The target was a CRM domain-containing protein from Lactobacillaceae. The binding site spanned two of its helices, one carrying a proline and a leucine and the other a phenylalanine among glutamates, along with neighbouring loops.

Target sequence: MSSENLNNKQKKWLKAQAHTMRPVVQVGKEGCSPEWLEQLKLAIEKRELLKISVLANAAVDELETKEFLEANSKMQVIQILGHVLTVYCPAKKLANRNFSTQLKQLASTKE

Starting 66-residue minibinder: SYRRALRLLRELYRRFRRTLRGRRFRQQLAEIIPEAEQEEESEAAERRLRWYYNSFSNVFRRRFLQ

The two are predicted to dock like this:
Amino acid sequence: MSSENLNNKQKKWLKAQAHTMRPVVQVGKEGCSPEWLEQLKLAIEKRELLKISVLANAAVDELETKEFLEANSKMQVIQILGHVLTVYCPAKKLANRNFSTQLKQLASTKE
Amino acid sequence: SYRRALRLLRELYRRFRRTLRGRRFRQQLAEIIPEAEQEEESEAAERRLRWYYNSFSNVFRRRFLQ
Repeated sequence: MSSENLNNKQKKWLKAQAHTMRPVVQVGKEGCSPEWLEQLKLAIEKRELLKISVLANAAVDELETKEFLEANSKMQVIQILGHVLTVYCPAKKLANRNFSTQLKQLASTKE
Repeated sequence: SYRRALRLLRELYRRFRRTLRGRRFRQQLAEIIPEAEQEEESEAAERRLRWYYNSFSNVFRRRFLQ
């Protein structure tokens, strides 16, 4: 809840940006572990938008991964398609704000 | 302490056991707890147990708010 809620226009735009991306993070037999979450936080700070693949041997499924991330981080899961989650989190560093700047523009006419 | 963190994690496991939702989180805790009972105590091991307790407690609380 710490990230501002995305409206439907913003979610649609993010899904379009993510369409051709390949997953860069995986959930495996260790599930949602401290090491896994730290790796994910570093990756999403640089990318803002990324895909996570849940492997066949994973300790948790896609919905459980979403629940974990939403309970324990500011990340938002904007799509689950098959075994892949599309995840957004605005970056803290201005140099890494590849998507969050544009998202603010999509919302600005309604505020 | 390590023992206190382990007791808290066992209690969280019991809370998850009483719900029909969260089977996989319960199974993950069921693997972590026996490994921790066999590990030597250390500050790093305690921090890891506290992390699991806090993180999975957040999931548990969120399920009651949905």

The binder initially met this site through helices 2 and 3. All structures and binding effects described here were computed, and none was measured.

## Round 1: R24G and Q28H

The R24G/Q28H variant's predicted grip was tighter than the starting design's. In binder helix 2, Arg24 had formed a salt bridge with target Glu64 and contacted Ala58, Ala59 and Val60; Gly24 made only a backbone hydrogen bond to Glu64. His28 kept the hydrogen bond to the target's Glu30 backbone and added packing on Gly31. Neither replacement could be credited alone, and the pair became the baseline.

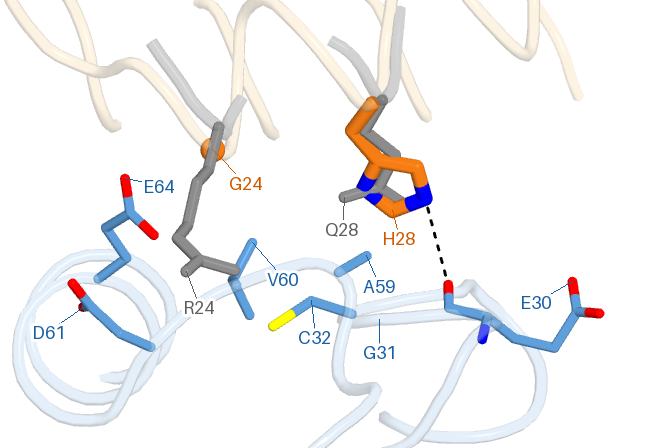
R24G and Q28H near target Glu30, Gly31 and Glu64, with old side chains gray, new ones orange and target residues blue. Throughout, dashed lines are the polar contacts of just the one model drawn; the description keeps to bonds found in a majority of the models.

## Round 2: E39A

Here E39A raised predicted binding and was kept. This binder loop position had no stable target contact before or after, so contacts did not explain the gain.

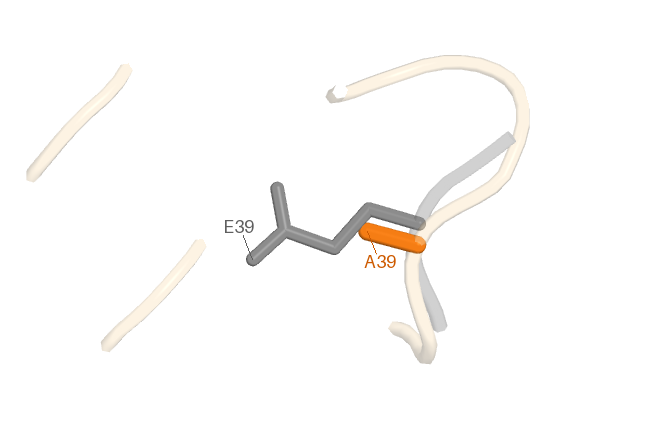
E39A, with no target residue close enough to draw.

## Round 3: G22F, E31R and S55F

The G22F/E31R/S55F mutant looked like an improvement in the predictions, and all three were carried forward. In helix 3, Phe55 kept serine's contacts with target Phe68 and Asn72 and reached Leu37, plausibly filling a hydrophobic patch. Loop residue Phe22 rested on target Glu67, whereas glycine had grazed Glu64. Arg31 in helix 2 newly brushed target Lys29. Binder Arg62 also gained a salt bridge to Glu67, while Arg63 lost its packing there.

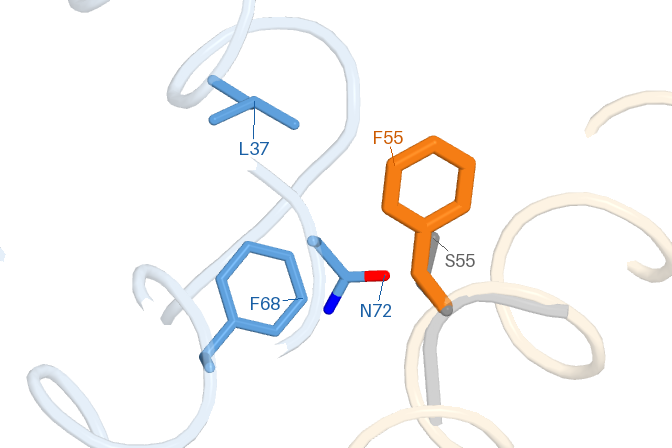
S55F beside target Leu37, Phe68 and Asn72.

## Round 4: H28L and R63Y

With H28L and R63Y, the modelled grip tightened, and this variant became the baseline. His28 by then only skimmed target Glu30 and Gly31; leucine extended that light contact to Cys32 and Ala59. Position 63 in helix 3 had no lasting contact either way. Binder Phe25 gained a backbone hydrogen bond to target Glu64, but the source of the benefit remained unclear.

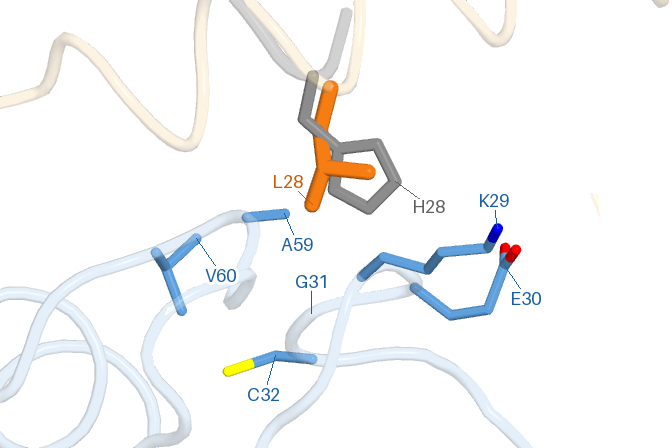
H28L near target Glu30, Gly31, Cys32 and Ala59.

## Round 5: F16I, F22L and Y63V

Together, F16I, F22L and Y63V kept predicted binding steady, so the baseline stood. Binder positions 16 (helix 1) and 63 stayed clear of the target. Leu22 gave up phenylalanine's packing on target Glu67 and only grazed Glu64, while binder Arg62 gained packing on Glu67. The ring at 22 appeared dispensable in this combination.

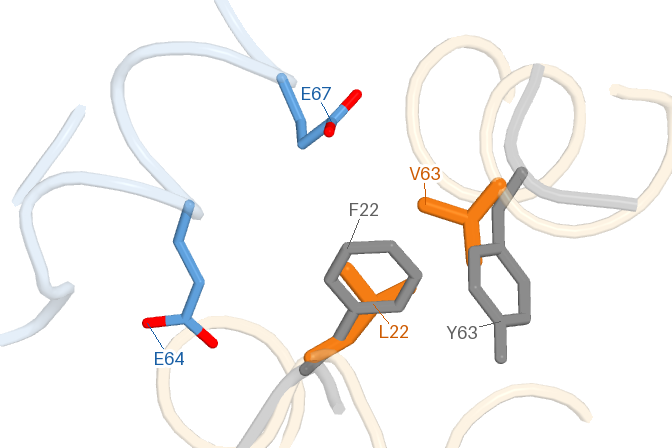
F22L and Y63V near target Glu64 and Glu67.

## Round 6: F22L and F25S

The F22L/F25S mutant looked like a large step backward in the predictions and was dropped. Phe25 in helix 2 had lain against target Val60, Glu64 and Phe68; serine scarcely reached the latter two. Leu22 again lost Glu67, and binder Trp51 lost Phe68. Since F22L had been tolerated in round 5, removal of the Phe25 ring was the likelier cause.

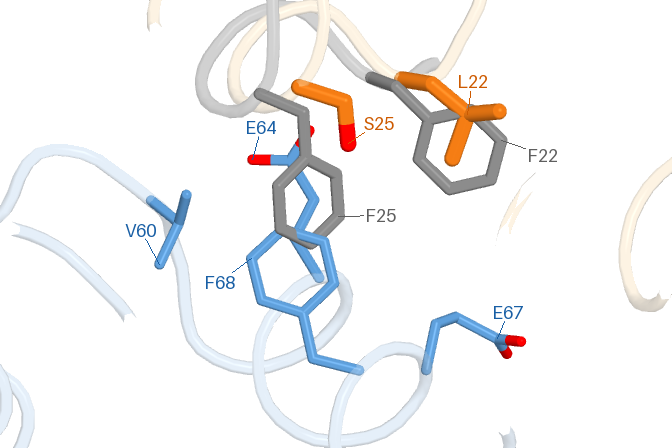
F25S and F22L near target Val60, Glu64, Glu67 and Phe68.

## Round 7: E41P and Y63V

The E41P/Y63V variant's computed grip was about as tight as the baseline's, and it was not adopted. Binder loop position 41 remained off the interface. Val63 gained packing on target Glu67 while binder Phe25 lost it on Phe68, with no evident net benefit.

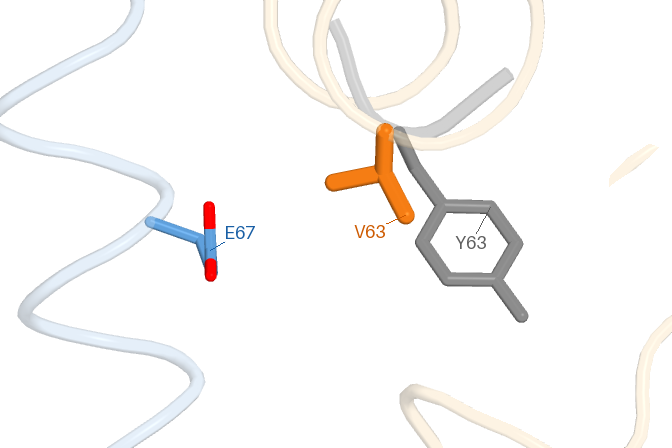
Y63V beside target Glu67.

## Round 8: R23Q

R23Q held predicted binding level, leaving the baseline unchanged. This helix 2 residue hydrogen-bonded to target Glu64 through its backbone, which glutamine did too. The positive charge therefore seemed unnecessary.

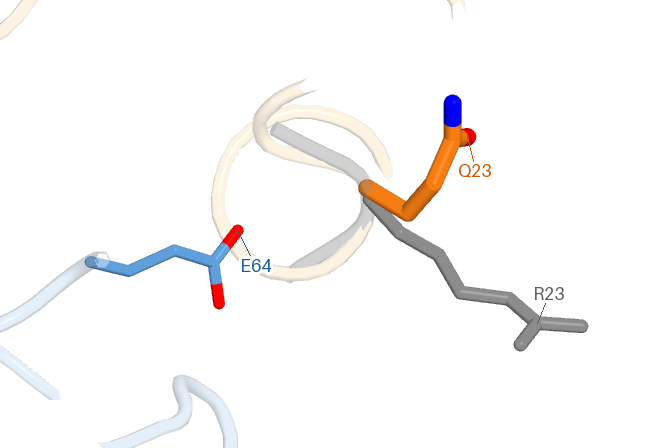
R23Q beside target Glu64.

## Round 9: F22W, W51A and Y52L

As modelled, the F22W/W51A/Y52L mutant was a step backward and was set aside. In helix 3, Trp51 had covered target Ser33, Pro34, Leu37 and Phe68, and Tyr52 had covered Ser33 and Pro34. Their replacements retained only Pro34. Trp22 merely brushed Glu64 and Glu67. The loss of broad aromatic packing was a plausible explanation, though no replacement was isolated.

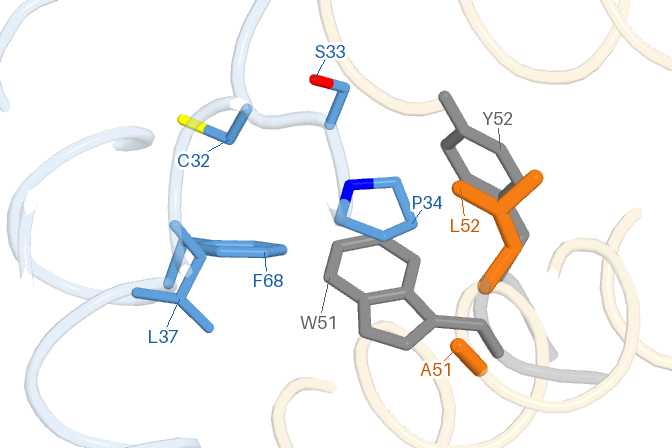
W51A and Y52L near target Ser33, Pro34, Leu37 and Phe68.

## Round 10: P34A and R62K

P34A with R62K left the expected grip neither tighter nor looser, and the baseline stayed. The binder's own position 34, in helix 2, had no stable contact before or after. Lys62 in helix 3 lost packing on target Glu70 but preserved salt bridges to Glu67 and Glu70, suggesting that either positive side chain could serve.

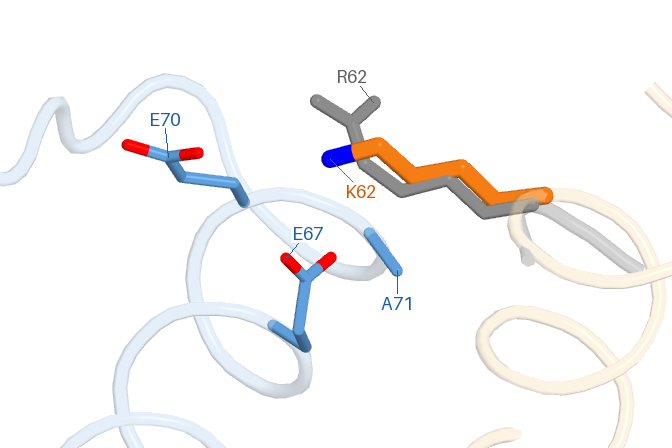
R62K beside target Glu67, Glu70 and Ala71.

## Round 11: R21Y

Here R21Y sharply lowered predicted binding and was discarded. Binder loop residue Arg21 had only grazed target Glu67, and tyrosine made no stable contact. So small a change did not explain the drop, although longer-range attraction to the acidic site may have mattered.

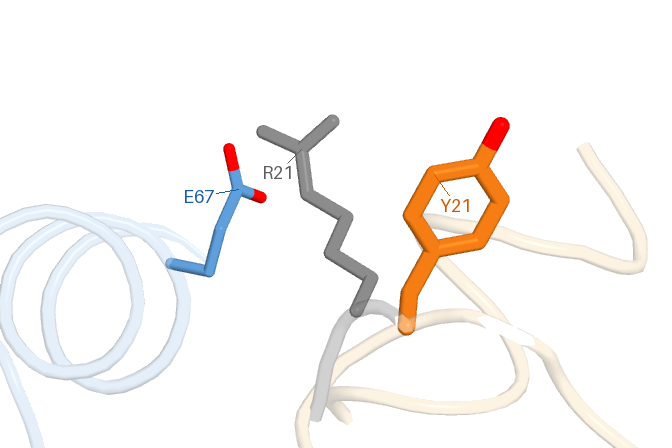
R21Y near target Glu67.

## Round 12: R21A, G24D and N58G

The R21A/G24D/N58G mutant looked like a major setback in the predictions and was not kept. It could not be placed reliably on the target, so its contacts were unknown. The replacements removed Arg21 again, put a negative charge beside target Glu64, and deleted the helix 3 side chain that had contacted target Ala71 and Asn72. Any could have contributed.

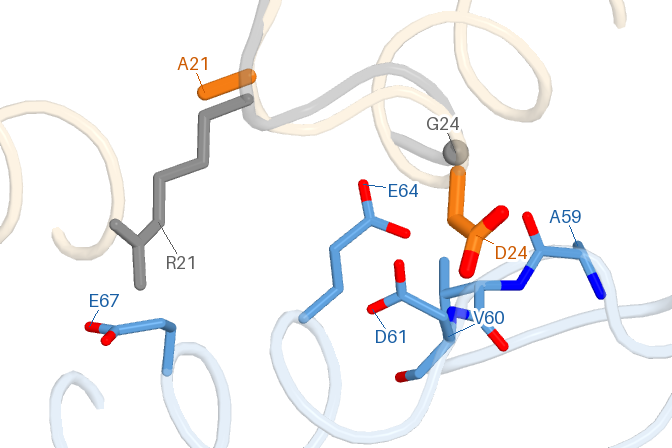
G24D and R21A, laid onto the earlier design's pose, near target Asp61, Glu64 and Glu67.

## Round 13: F22R, Y52F and V59W

The F22R/Y52F/V59W variant's predicted grip was far looser, and the baseline remained. Arg22 gained a salt bridge to target Glu67, while Phe52 lost tyrosine's contact with Ser33. In helix 3, Trp59 hydrogen-bonded to Glu67 but lost valine's packing on Phe68. Binder Phe55 also lost Leu37, and Phe56 lost Phe68, suggesting that the bulky tryptophan disturbed the hydrophobic cluster.

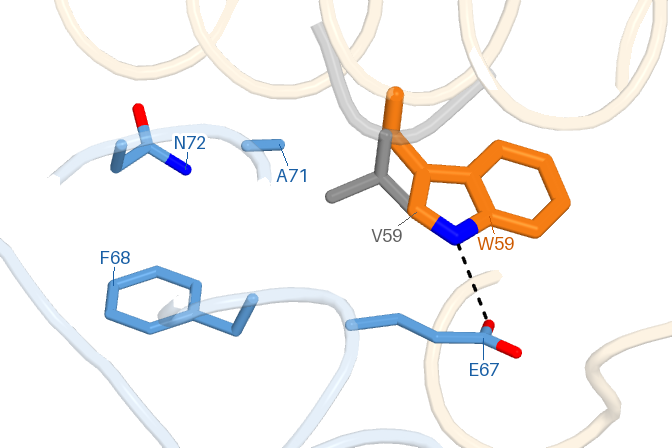
V59W near target Glu67, Phe68, Ala71 and Asn72.

## Round 14: L20P

L20P kept computed binding steady and was not carried forward. Neither residue made stable target contact, and this binder loop apparently accommodated proline's restricted backbone.

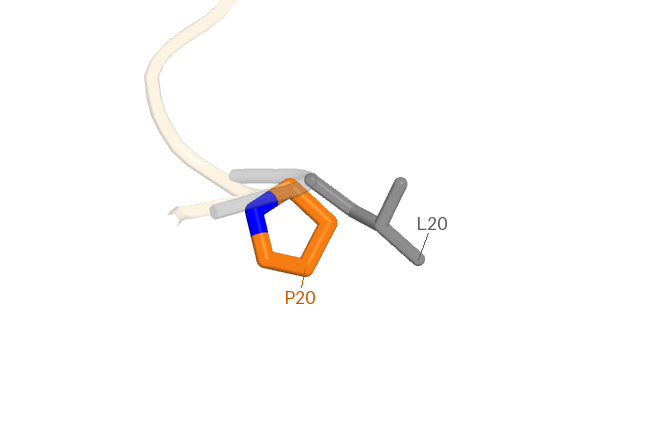
L20P, with no target residue near enough to show.

## Round 15: F25S and R62K

In the predictions, the F25S/R62K mutant was a long step backward and was dropped. Ser25 hydrogen-bonded to target Glu64 and touched Phe68 but lost Val60, and binder Trp51 again lost Phe68. Lys62 lost both salt bridges, which it had held in round 10. Together with round 6, this pointed to Phe25 as a support for the wider interface.

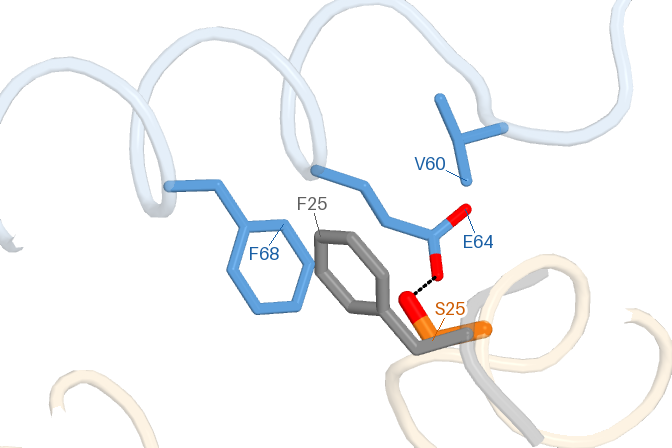
F25S beside target Val60, Glu64 and Phe68.

## Round 16: F22N and L28N

With F22N and L28N, the modelled grip was much looser, so neither was kept. No reliable bound arrangement emerged. Binder Phe22 had rested on target Glu67, and Leu28 had skimmed Glu30 to Cys32 and Ala59. Small polar side chains may have covered these surfaces poorly, but their separate effects were unknown.

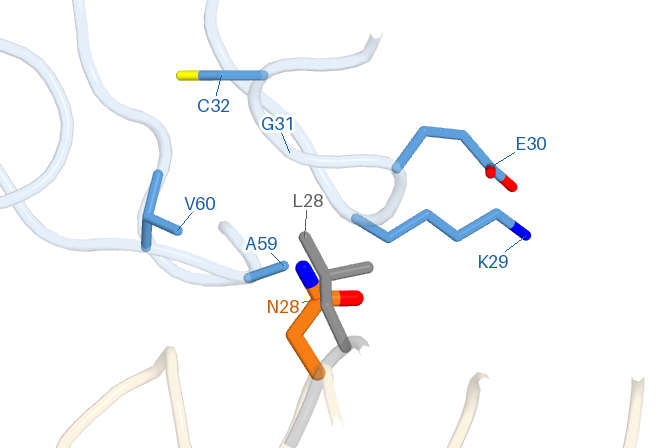
L28N near target Glu30, Gly31, Cys32 and Ala59.

## Round 17: R21E, R31S and R62E

Here R21E, R31S and R62E greatly lowered predicted binding, and the baseline held. Glu21 lost the light contact with target Glu67, and Ser31 lost a hydrogen bond that Arg31 had come to make with the target's Lys29 backbone. Glu62 lost both salt bridges and only grazed Ala71. Reversing two charges near target glutamates probably introduced repulsion.

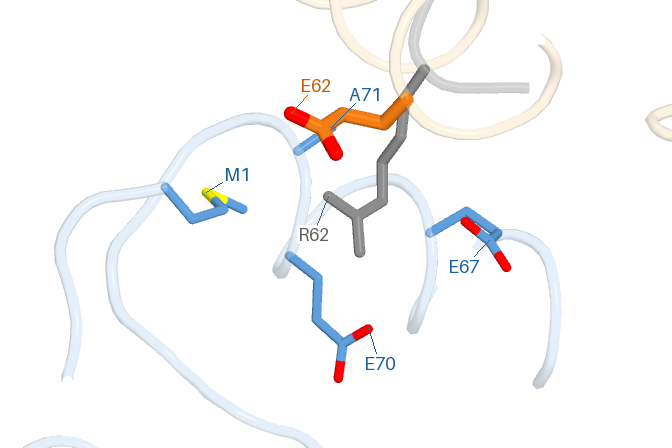
R62E near target Glu67, Glu70 and Ala71.

## The best design and what the predictions favored

The round 4 design was best overall, carrying G22F, R24G, Q28L, E31R, E39A, S55F and R63Y. Its predicted binding was far better than the start's, and its interface was modelled with confidence.

Final sequence: SYRRALRLLRELYRRFRRTLRFRGFRQLLARIIPEAEQAEESEAAERRLRWYYNFFSNVFRRYFLQ

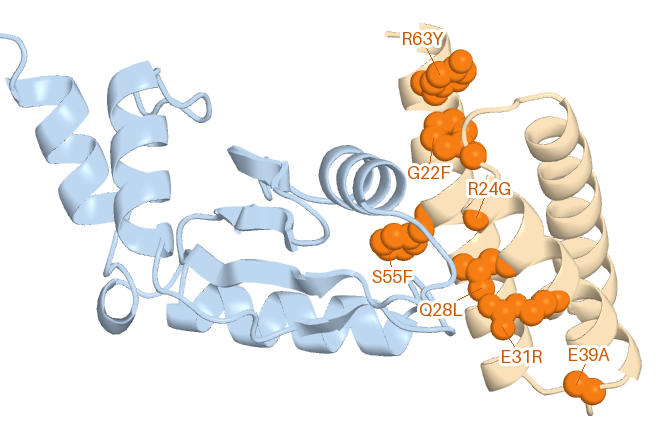
The final complex, with the target pale blue, the binder pale orange and side chains that differ from the start as orange spheres.

The predictions favored a hydrophobic cluster around target Phe68, extending to Val60, Leu37 and Pro34. Large aromatics at binder positions 25, 51, 52, 55 and 56 and a compact Val59 supplied it. Around this, they favored a positive side chain at 62 facing target Glu67 and Glu70, and arginine at 21 despite its slight contact. The best design also met target Glu64 with the backbone of residues 23 to 25, Asn72 with Asn58, and Glu35 with Arg48, which was never varied.

The predictions argued against shrinking Phe25 or replacing Arg21. Less certainly, because the replacements came in groups, they disfavored shrinking Trp51 and Tyr52, enlarging Val59, placing asparagines at 22 and 28, and putting acidic residues at 24 or 62. New polar contacts did not appear to make up for lost hydrophobic packing.